# Editing a minibinder against an Actinomycetes N-acetyltransferase domain-containing protein

The target was an N-acetyltransferase domain-containing protein from Actinomycetes.

Target sequence: MADVTVQDDPAQSRYDALLGGGLAGFAAYRLQPDAVVFTHTEVDPAFEGQGIGGALARGALDDVRARGLAVVPLCPFIRAWIERHPDYADLVRS

Starting binder sequence: MPSLLEIMKAFYRRIEEVASSGDDSIENILEITDGKQLVVDIVEEEEEEGIELSEEERELYERVRREYRRFLRRNRRRYRRYLRRLR

Folding the sequences together gives this model.
């Protein structure tokens, strides 16, 4: 019963995905006044097979929405994830 | 929309190109890492939905994962240095 926790890590400018207290992956960003610019995503290969990437994208984007911010998905992973999950398309700043 | 097999084949060709050229720029490392994560995410999403991979897809997926780990090991110092500089 492993749960993935996604949380903002502003000191490192990234969202972290934690599993069992260990860092399983992250989505790096830069902040703009009204948007989060996602630049790069990594899931540690040792944690593959556990849905970390999807949990990370969902958790990060949910948090951005809760903060009332937009998303600039420069990261190819986040951009493709949004394309596959159009409920999040409204966050994308044109 | 390209199929999972097409995505994996394109990714595998790309990692081979970078490895053979010796072009270990940070931009290429980031591209390869994001591409690997896209492949993994699609596979994991299909498996969560109960969609079984074909034998060809499973074999190529395992090759993709293995080649990425080799690529990352070769480039770990440059990649980790980049990560420490992020804000």

None of these binders was made or assayed, so all structures and effects on binding are computed predictions.

## Round 1: D34P, Q37S and I42E

Together, D34P, Q37S and I42E had a strongly negative predicted effect, and the starting design remained the running best. In the binder's second helix, Asp34 had hydrogen-bonded to target His40 and the Thr41 backbone, Gln37 had rested against target Val43 and Phe77, and Ile42 had grazed target Arg84. The variant could not be placed reliably. Proline cannot make aspartate's bonds and may have distorted the helix, but its contribution was not isolated.

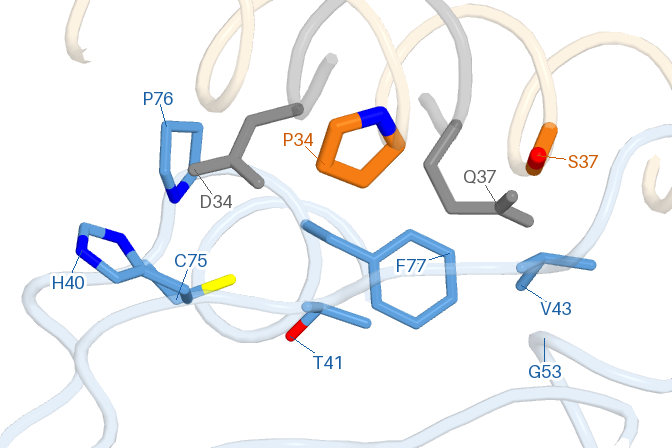
D34P and Q37S, with old side chains in gray, new ones in orange, and target residues including His40, Thr41, Val43 and Phe77 in blue. In every panel, a dashed line is a polar contact in that particular model; only those that persist from model to model count as bonds in the text.

## Round 2: R87K

The predicted effect of R87K was neutral, and it was not kept. At the binder's C-terminus, arginine had brushed target Gln12 and Ser13, while lysine brushed Ala11 and Gln12. A salt bridge from binder Arg80 to target Glu42 disappeared without evident cost.

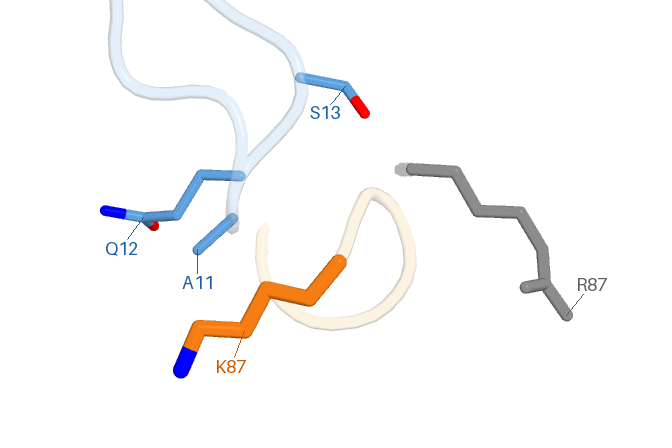
R87K beside target Ala11, Gln12 and Ser13.

## Round 3: E44L

E44L had a negative predicted effect and was discarded. Glu44, in the binder's second helix, had hydrogen-bonded to the backbone of target Gly49 and Gly51. Leucine still lay against Gly49 but could not accept hydrogen bonds, suggesting that this glycine-rich loop needed a polar partner. Binder Lys36 also lost its bond to the target's Val43 backbone.

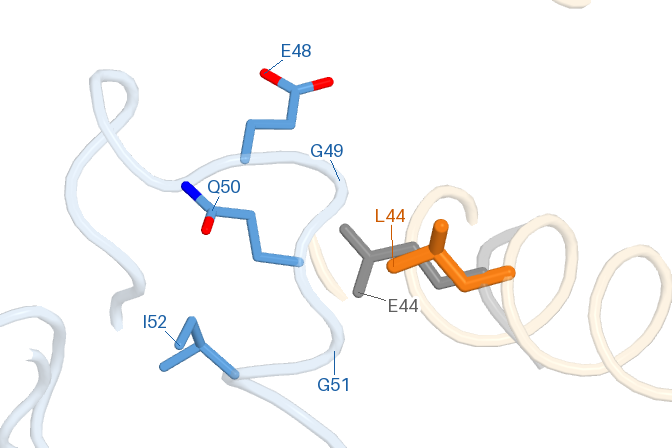
E44L at the target segment from Glu48 to Ile52.

## Round 4: I42E, E44R and R65M

For I42E, E44R and R65M combined, the predicted effect was strongly negative, and none was retained. No dependable binding arrangement emerged. Arginine was probably a poor substitute for binder Glu44 as an acceptor for the target's backbone, and methionine could not reproduce the salt bridge from Arg65, in the binder's third helix, to target Glu48. I42E also added a charge near target Arg84, so the blame could not be assigned to one edit.

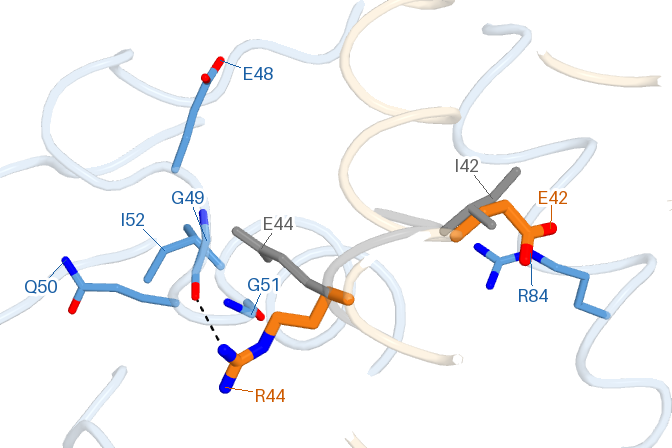
E44R and I42E with target Glu48, Gly49, Gly51 and Arg84.

## Round 5: T33I and D41N

T33I and D41N produced a strongly positive predicted effect, and this variant became the running best. Binder Ile33 lay against target His40 and Glu42, as threonine had, but offered more nonpolar surface. Binder Asn41 kept aspartate's contact with target Phe77, replaced its salt bridge to Arg84 with a hydrogen bond, and lost its bond to the Gly54 backbone.

Elsewhere, binder Gln37 reached target Glu42 and binder Glu44 gained a bond to the target's Gln50 backbone, while binder Lys36 and Arg80 each lost a polar contact. The second helix may have seated better overall, although neither edit could be credited alone.

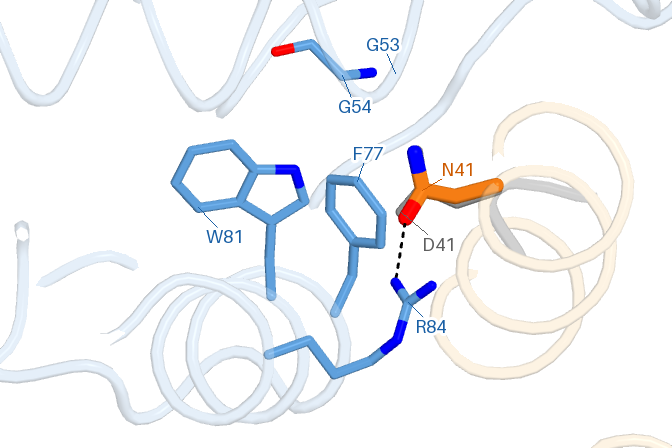
D41N among target Gly54, Phe77, Trp81 and Arg84.

## Round 6: D34H, L38G and N41S

The combination of D34H, L38G and N41S was strongly negative in predicted effect and was dropped. Its position on the target was uncertain. Previously, binder Asp34 had bonded to target His40 and Thr41, binder Leu38 had covered target Ala80, and binder Asn41 had engaged target Phe77 and Arg84. All of these contacts were put at risk, and glycine may also have loosened the helix.

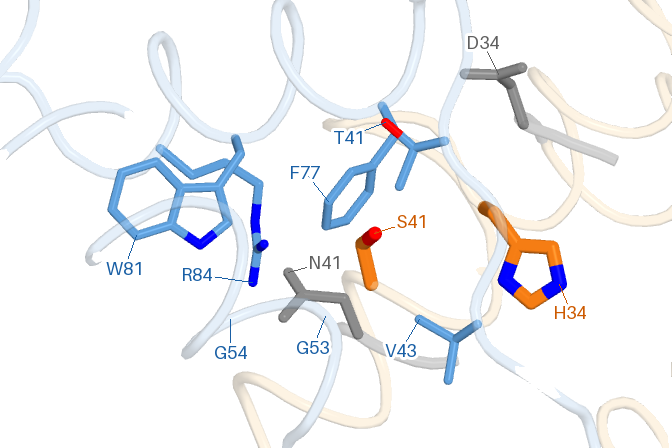
D34H and N41S, laid onto the earlier design's pose, near target Thr41, Val43, Phe77 and Arg84.

## Round 7: V40F and L72R

Pairing V40F with L72R gave a negative predicted effect, leaving the running best unchanged. Binder Phe40 met target Glu48, as valine had. Binder Arg72 made a salt bridge to target Glu42 and pressed against Pro45, which leucine had only skimmed. Despite these and other gains, binder Glu44 lost its bonds to the backbone of target Gln50 and Gly51, which may have mattered more.

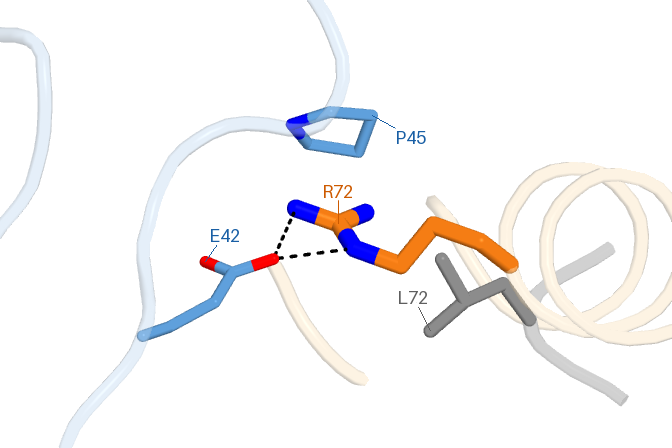
L72R beside target Glu42 and Pro45.

## Round 8: K9R and L38E

K9R and L38E had essentially no predicted effect and were not adopted. Position 9, in the binder's first helix, had no lasting target contact with either side chain. Binder Glu38 rested on target Ala80 just as leucine had, suggesting that this spot could tolerate a charge.

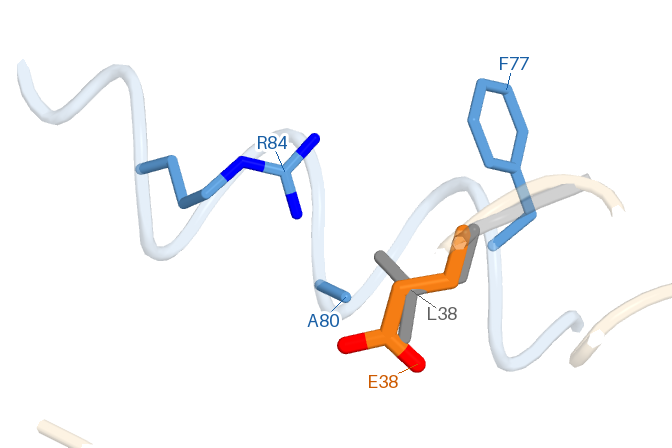
L38E near target Phe77, Ala80 and Arg84.

## Round 9: D34H, E45W and Y79N

With D34H, E45W and Y79N, the predicted effect was strongly negative, and the set was rejected. Each edit replaced a polar anchor: binder Asp34 at target His40 and Thr41, binder Glu45 at target Arg84 and His85, and binder Tyr79 at target His40 and Glu42. The variant had no reliable modelled placement, perhaps because both ends of the interface were disturbed at once.

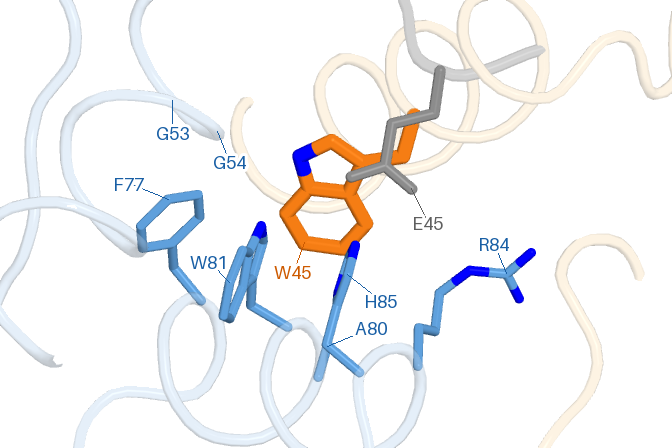
E45W with target Phe77, Trp81, Arg84 and His85.

## Round 10: E45K

E45K alone had a strongly negative predicted effect and was discarded. Binder Glu45 had formed a salt bridge with target Arg84 and a hydrogen bond with His85, whereas lysine found no stable partner. Farther away, binder Leu83 lost contact with target Phe26. Reversing the charge probably turned attraction to Arg84 into repulsion.

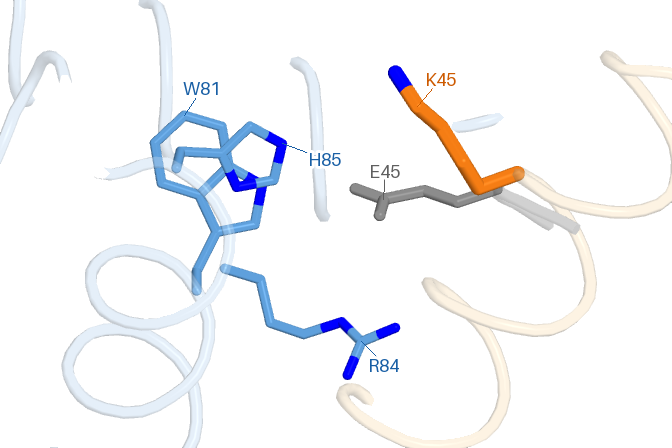
E45K beside target Trp81, Arg84 and His85.

## Round 11: N41Y

The predicted effect of N41Y was neutral, so asparagine stayed. Binder Tyr41 kept the contact with target Phe77 and spread onto Gly54 and Trp81, but gave up the hydrogen bond to Arg84. Binder Glu45 also lost its bond to target His85. The broader packing may have roughly offset these polar losses.

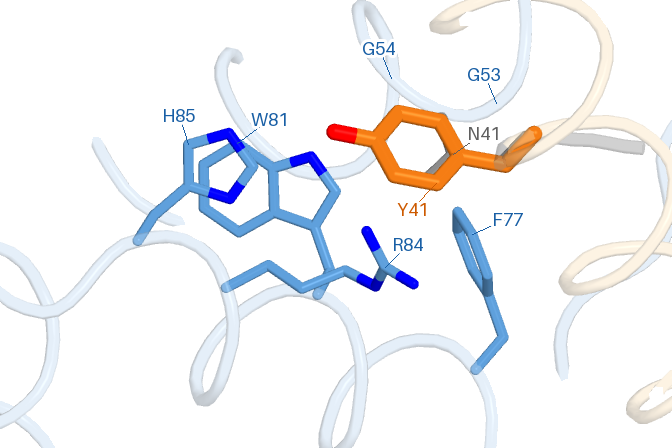
N41Y among target Gly54, Phe77, Trp81 and Arg84.

## Round 12: Y61N

Y61N had a positive predicted effect and entered the running best. Tyr61, in the binder's third helix, had only grazed target Glu48, and asparagine made no persistent target contact. The gains appeared farther along the helix: binder Arg65 packed against target Glu48, binder Arg69 bonded to the backbone of target Pro45, and binder Leu72 settled against that proline. Removing the bulky ring may have let this helix fit more closely.

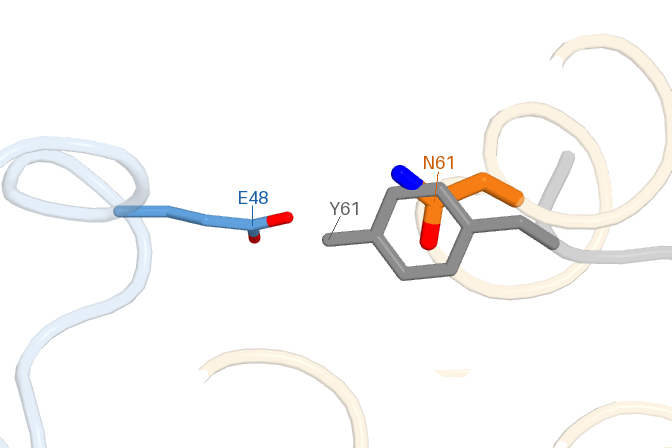
Y61N near target Glu48.

## Round 13: N41Y

When N41Y was repeated with Asn61 in place, its predicted effect was strongly negative, and it was rejected. Binder Tyr41 met target Phe77 and Trp81 and again lacked the bond to Arg84, but this time it did not pack against Gly54. Binder Glu45 again lost target His85. In addition, binder Glu44 lost its packing against target Gly51, and binder Arg69 its bond to target Pro45. The cost of the ring apparently depended on how the rest of the binder sat.

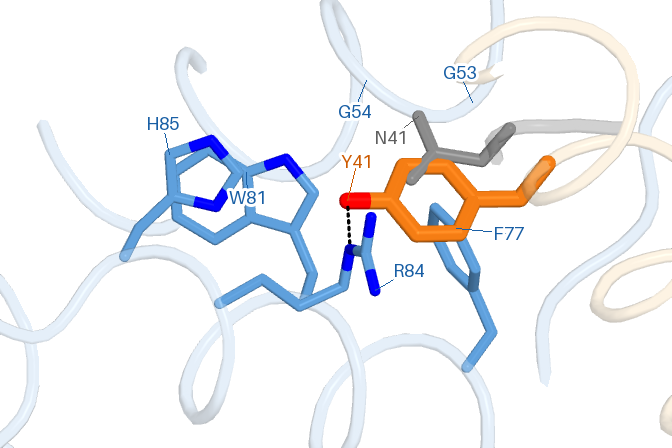
N41Y with target Gly54, Phe77, Trp81, Arg84 and His85.

## Round 14: Q37V, R65H and L72Y

Q37V, R65H and L72Y had a positive predicted effect, and all were carried forward. Binder Val37 preserved glutamine's packing against target Thr41, Glu42, Val43 and Phe77, without its bond to the Val43 backbone. Binder His65 gave up arginine's salt bridge and scarcely reached target Glu48. Binder Tyr72 exchanged leucine's contact with target Pro45 for a hydrogen bond to Glu42.

Binder Met1 and Leu38 also gained contacts with target Arg84 and Phe77, respectively, while binder Arg69 lost its bond to target Pro45. Compact nonpolar packing and the new tyrosine bond plausibly outweighed the losses, but the contributions were not separated.

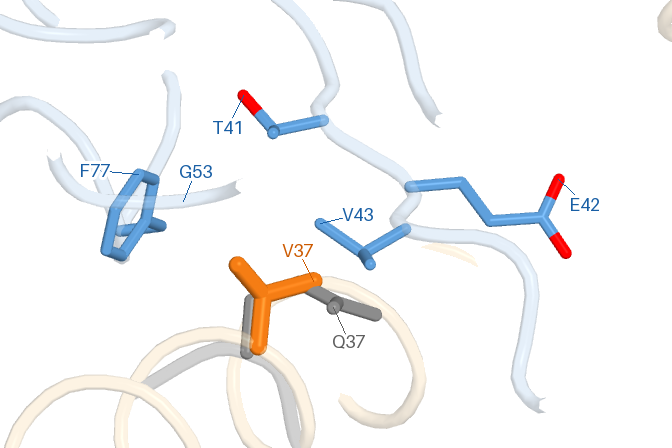
Q37V among target Thr41, Glu42, Val43 and Phe77.

## Round 15: V39I

V39I made no appreciable predicted difference and was not kept. Although it lay in the binder's second helix, position 39 had no sustained target contact as either valine or isoleucine, so the extra carbon probably had little to act on.

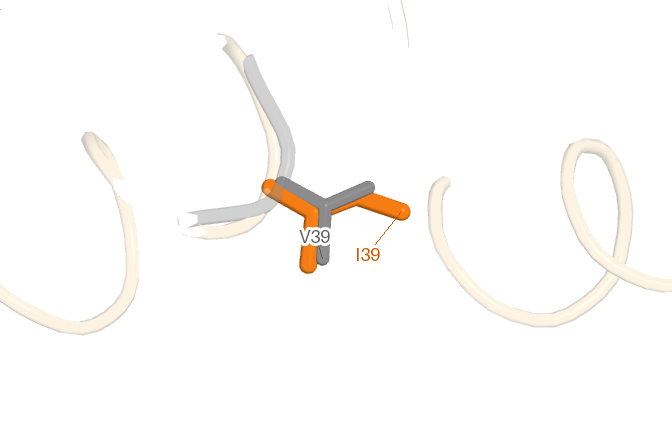
V39I, with no target residue close enough to be drawn.

## Round 16: H65R and Y79I

The joint predicted effect of H65R and Y79I was strongly negative, and both were dropped. Binder Arg65 restored the salt bridge to target Glu48. However, binder Tyr79 had both packed against and hydrogen-bonded to target His40 and Glu42, whereas isoleucine merely brushed Glu42. Binder Ile33 also lost its packing, and Asp34 its hydrogen bond, with target His40. Removal of the tyrosine was the likelier cause, though it was not tried alone.

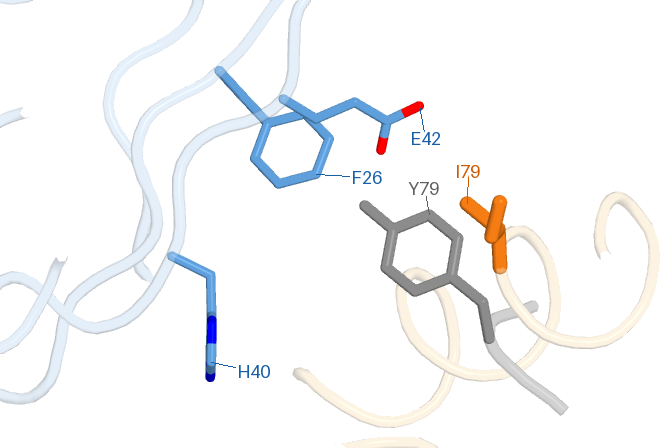
Y79I beside target Phe26, His40 and Glu42.

## Round 17: H65K

H65K was neutral in predicted effect, and histidine was retained. Like histidine, binder Lys65 made only glancing contact with target Glu48. Its positive charge produced no salt bridge, consistent with the unchanged outcome.

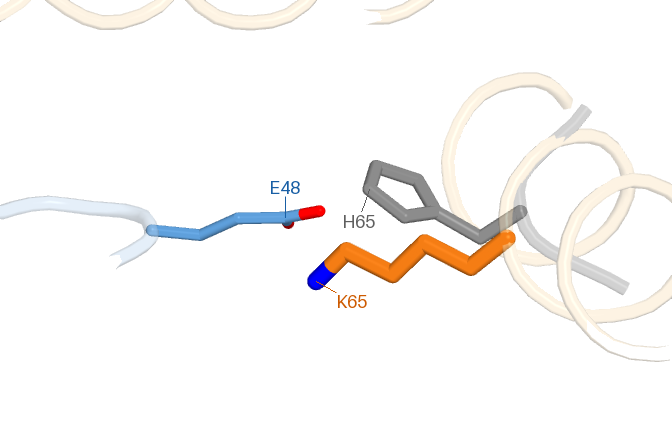
H65K near target Glu48.

## The final design and what the predictions favor

The best design overall came from round 14 and carried T33I, Q37V, D41N, Y61N, R65H and L72Y. Relative to the start, their combined predicted effect was strongly positive, and the interface was modelled with confidence.

Final binder sequence: MPSLLEIMKAFYRRIEEVASSGDDSIENILEIIDGKVLVVNIVEEEEEEGIELSEEERELNERVHREYRRFYRRNRRRYRRYLRRLR

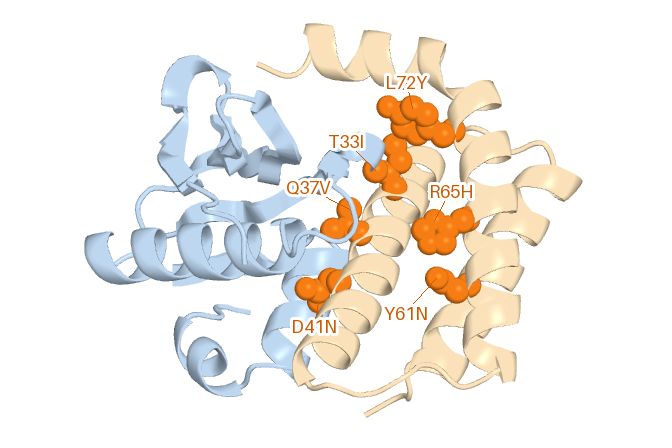
The whole final complex, with the target in pale blue, the binder in pale orange, and side chains that differ from the start as orange spheres.

The predictions favored a second helix held by polar anchors. Binder Glu44 supplied hydrogen-bond acceptors to the backbone of target Gly49, Gln50 and Gly51, and binder Glu45 supplied a negative charge beside target Arg84 and His85. Single edits supported both preferences. Binder Asp34, bonded to target His40 and Thr41, also appeared important, although it was only changed alongside other residues.

Around these anchors, the favored binder placed nonpolar Ile33 and Val37 against the target strand from His40 to Val43, Leu38 against target Phe77 and Ala80, and a compact, polar Asn41 beside target Phe77 and Arg84. On the third helix, it used Tyr79 to engage target His40 and Glu42, Tyr72 to bond to the same glutamate, and asparagine instead of tyrosine at position 61. Of the retained edits, only Y61N was evaluated alone.

The predictions argued against leucine at binder position 44, a positive charge at 45, and tyrosine at 41 once Asn61 was present. Less directly, they argued against replacing binder Asp34 or Tyr79. Conservative edits at binder positions 39 and 87 offered nothing, and new salt bridges did not rescue variants that lost hydrogen bonds to the target's glycine-rich loop or His40.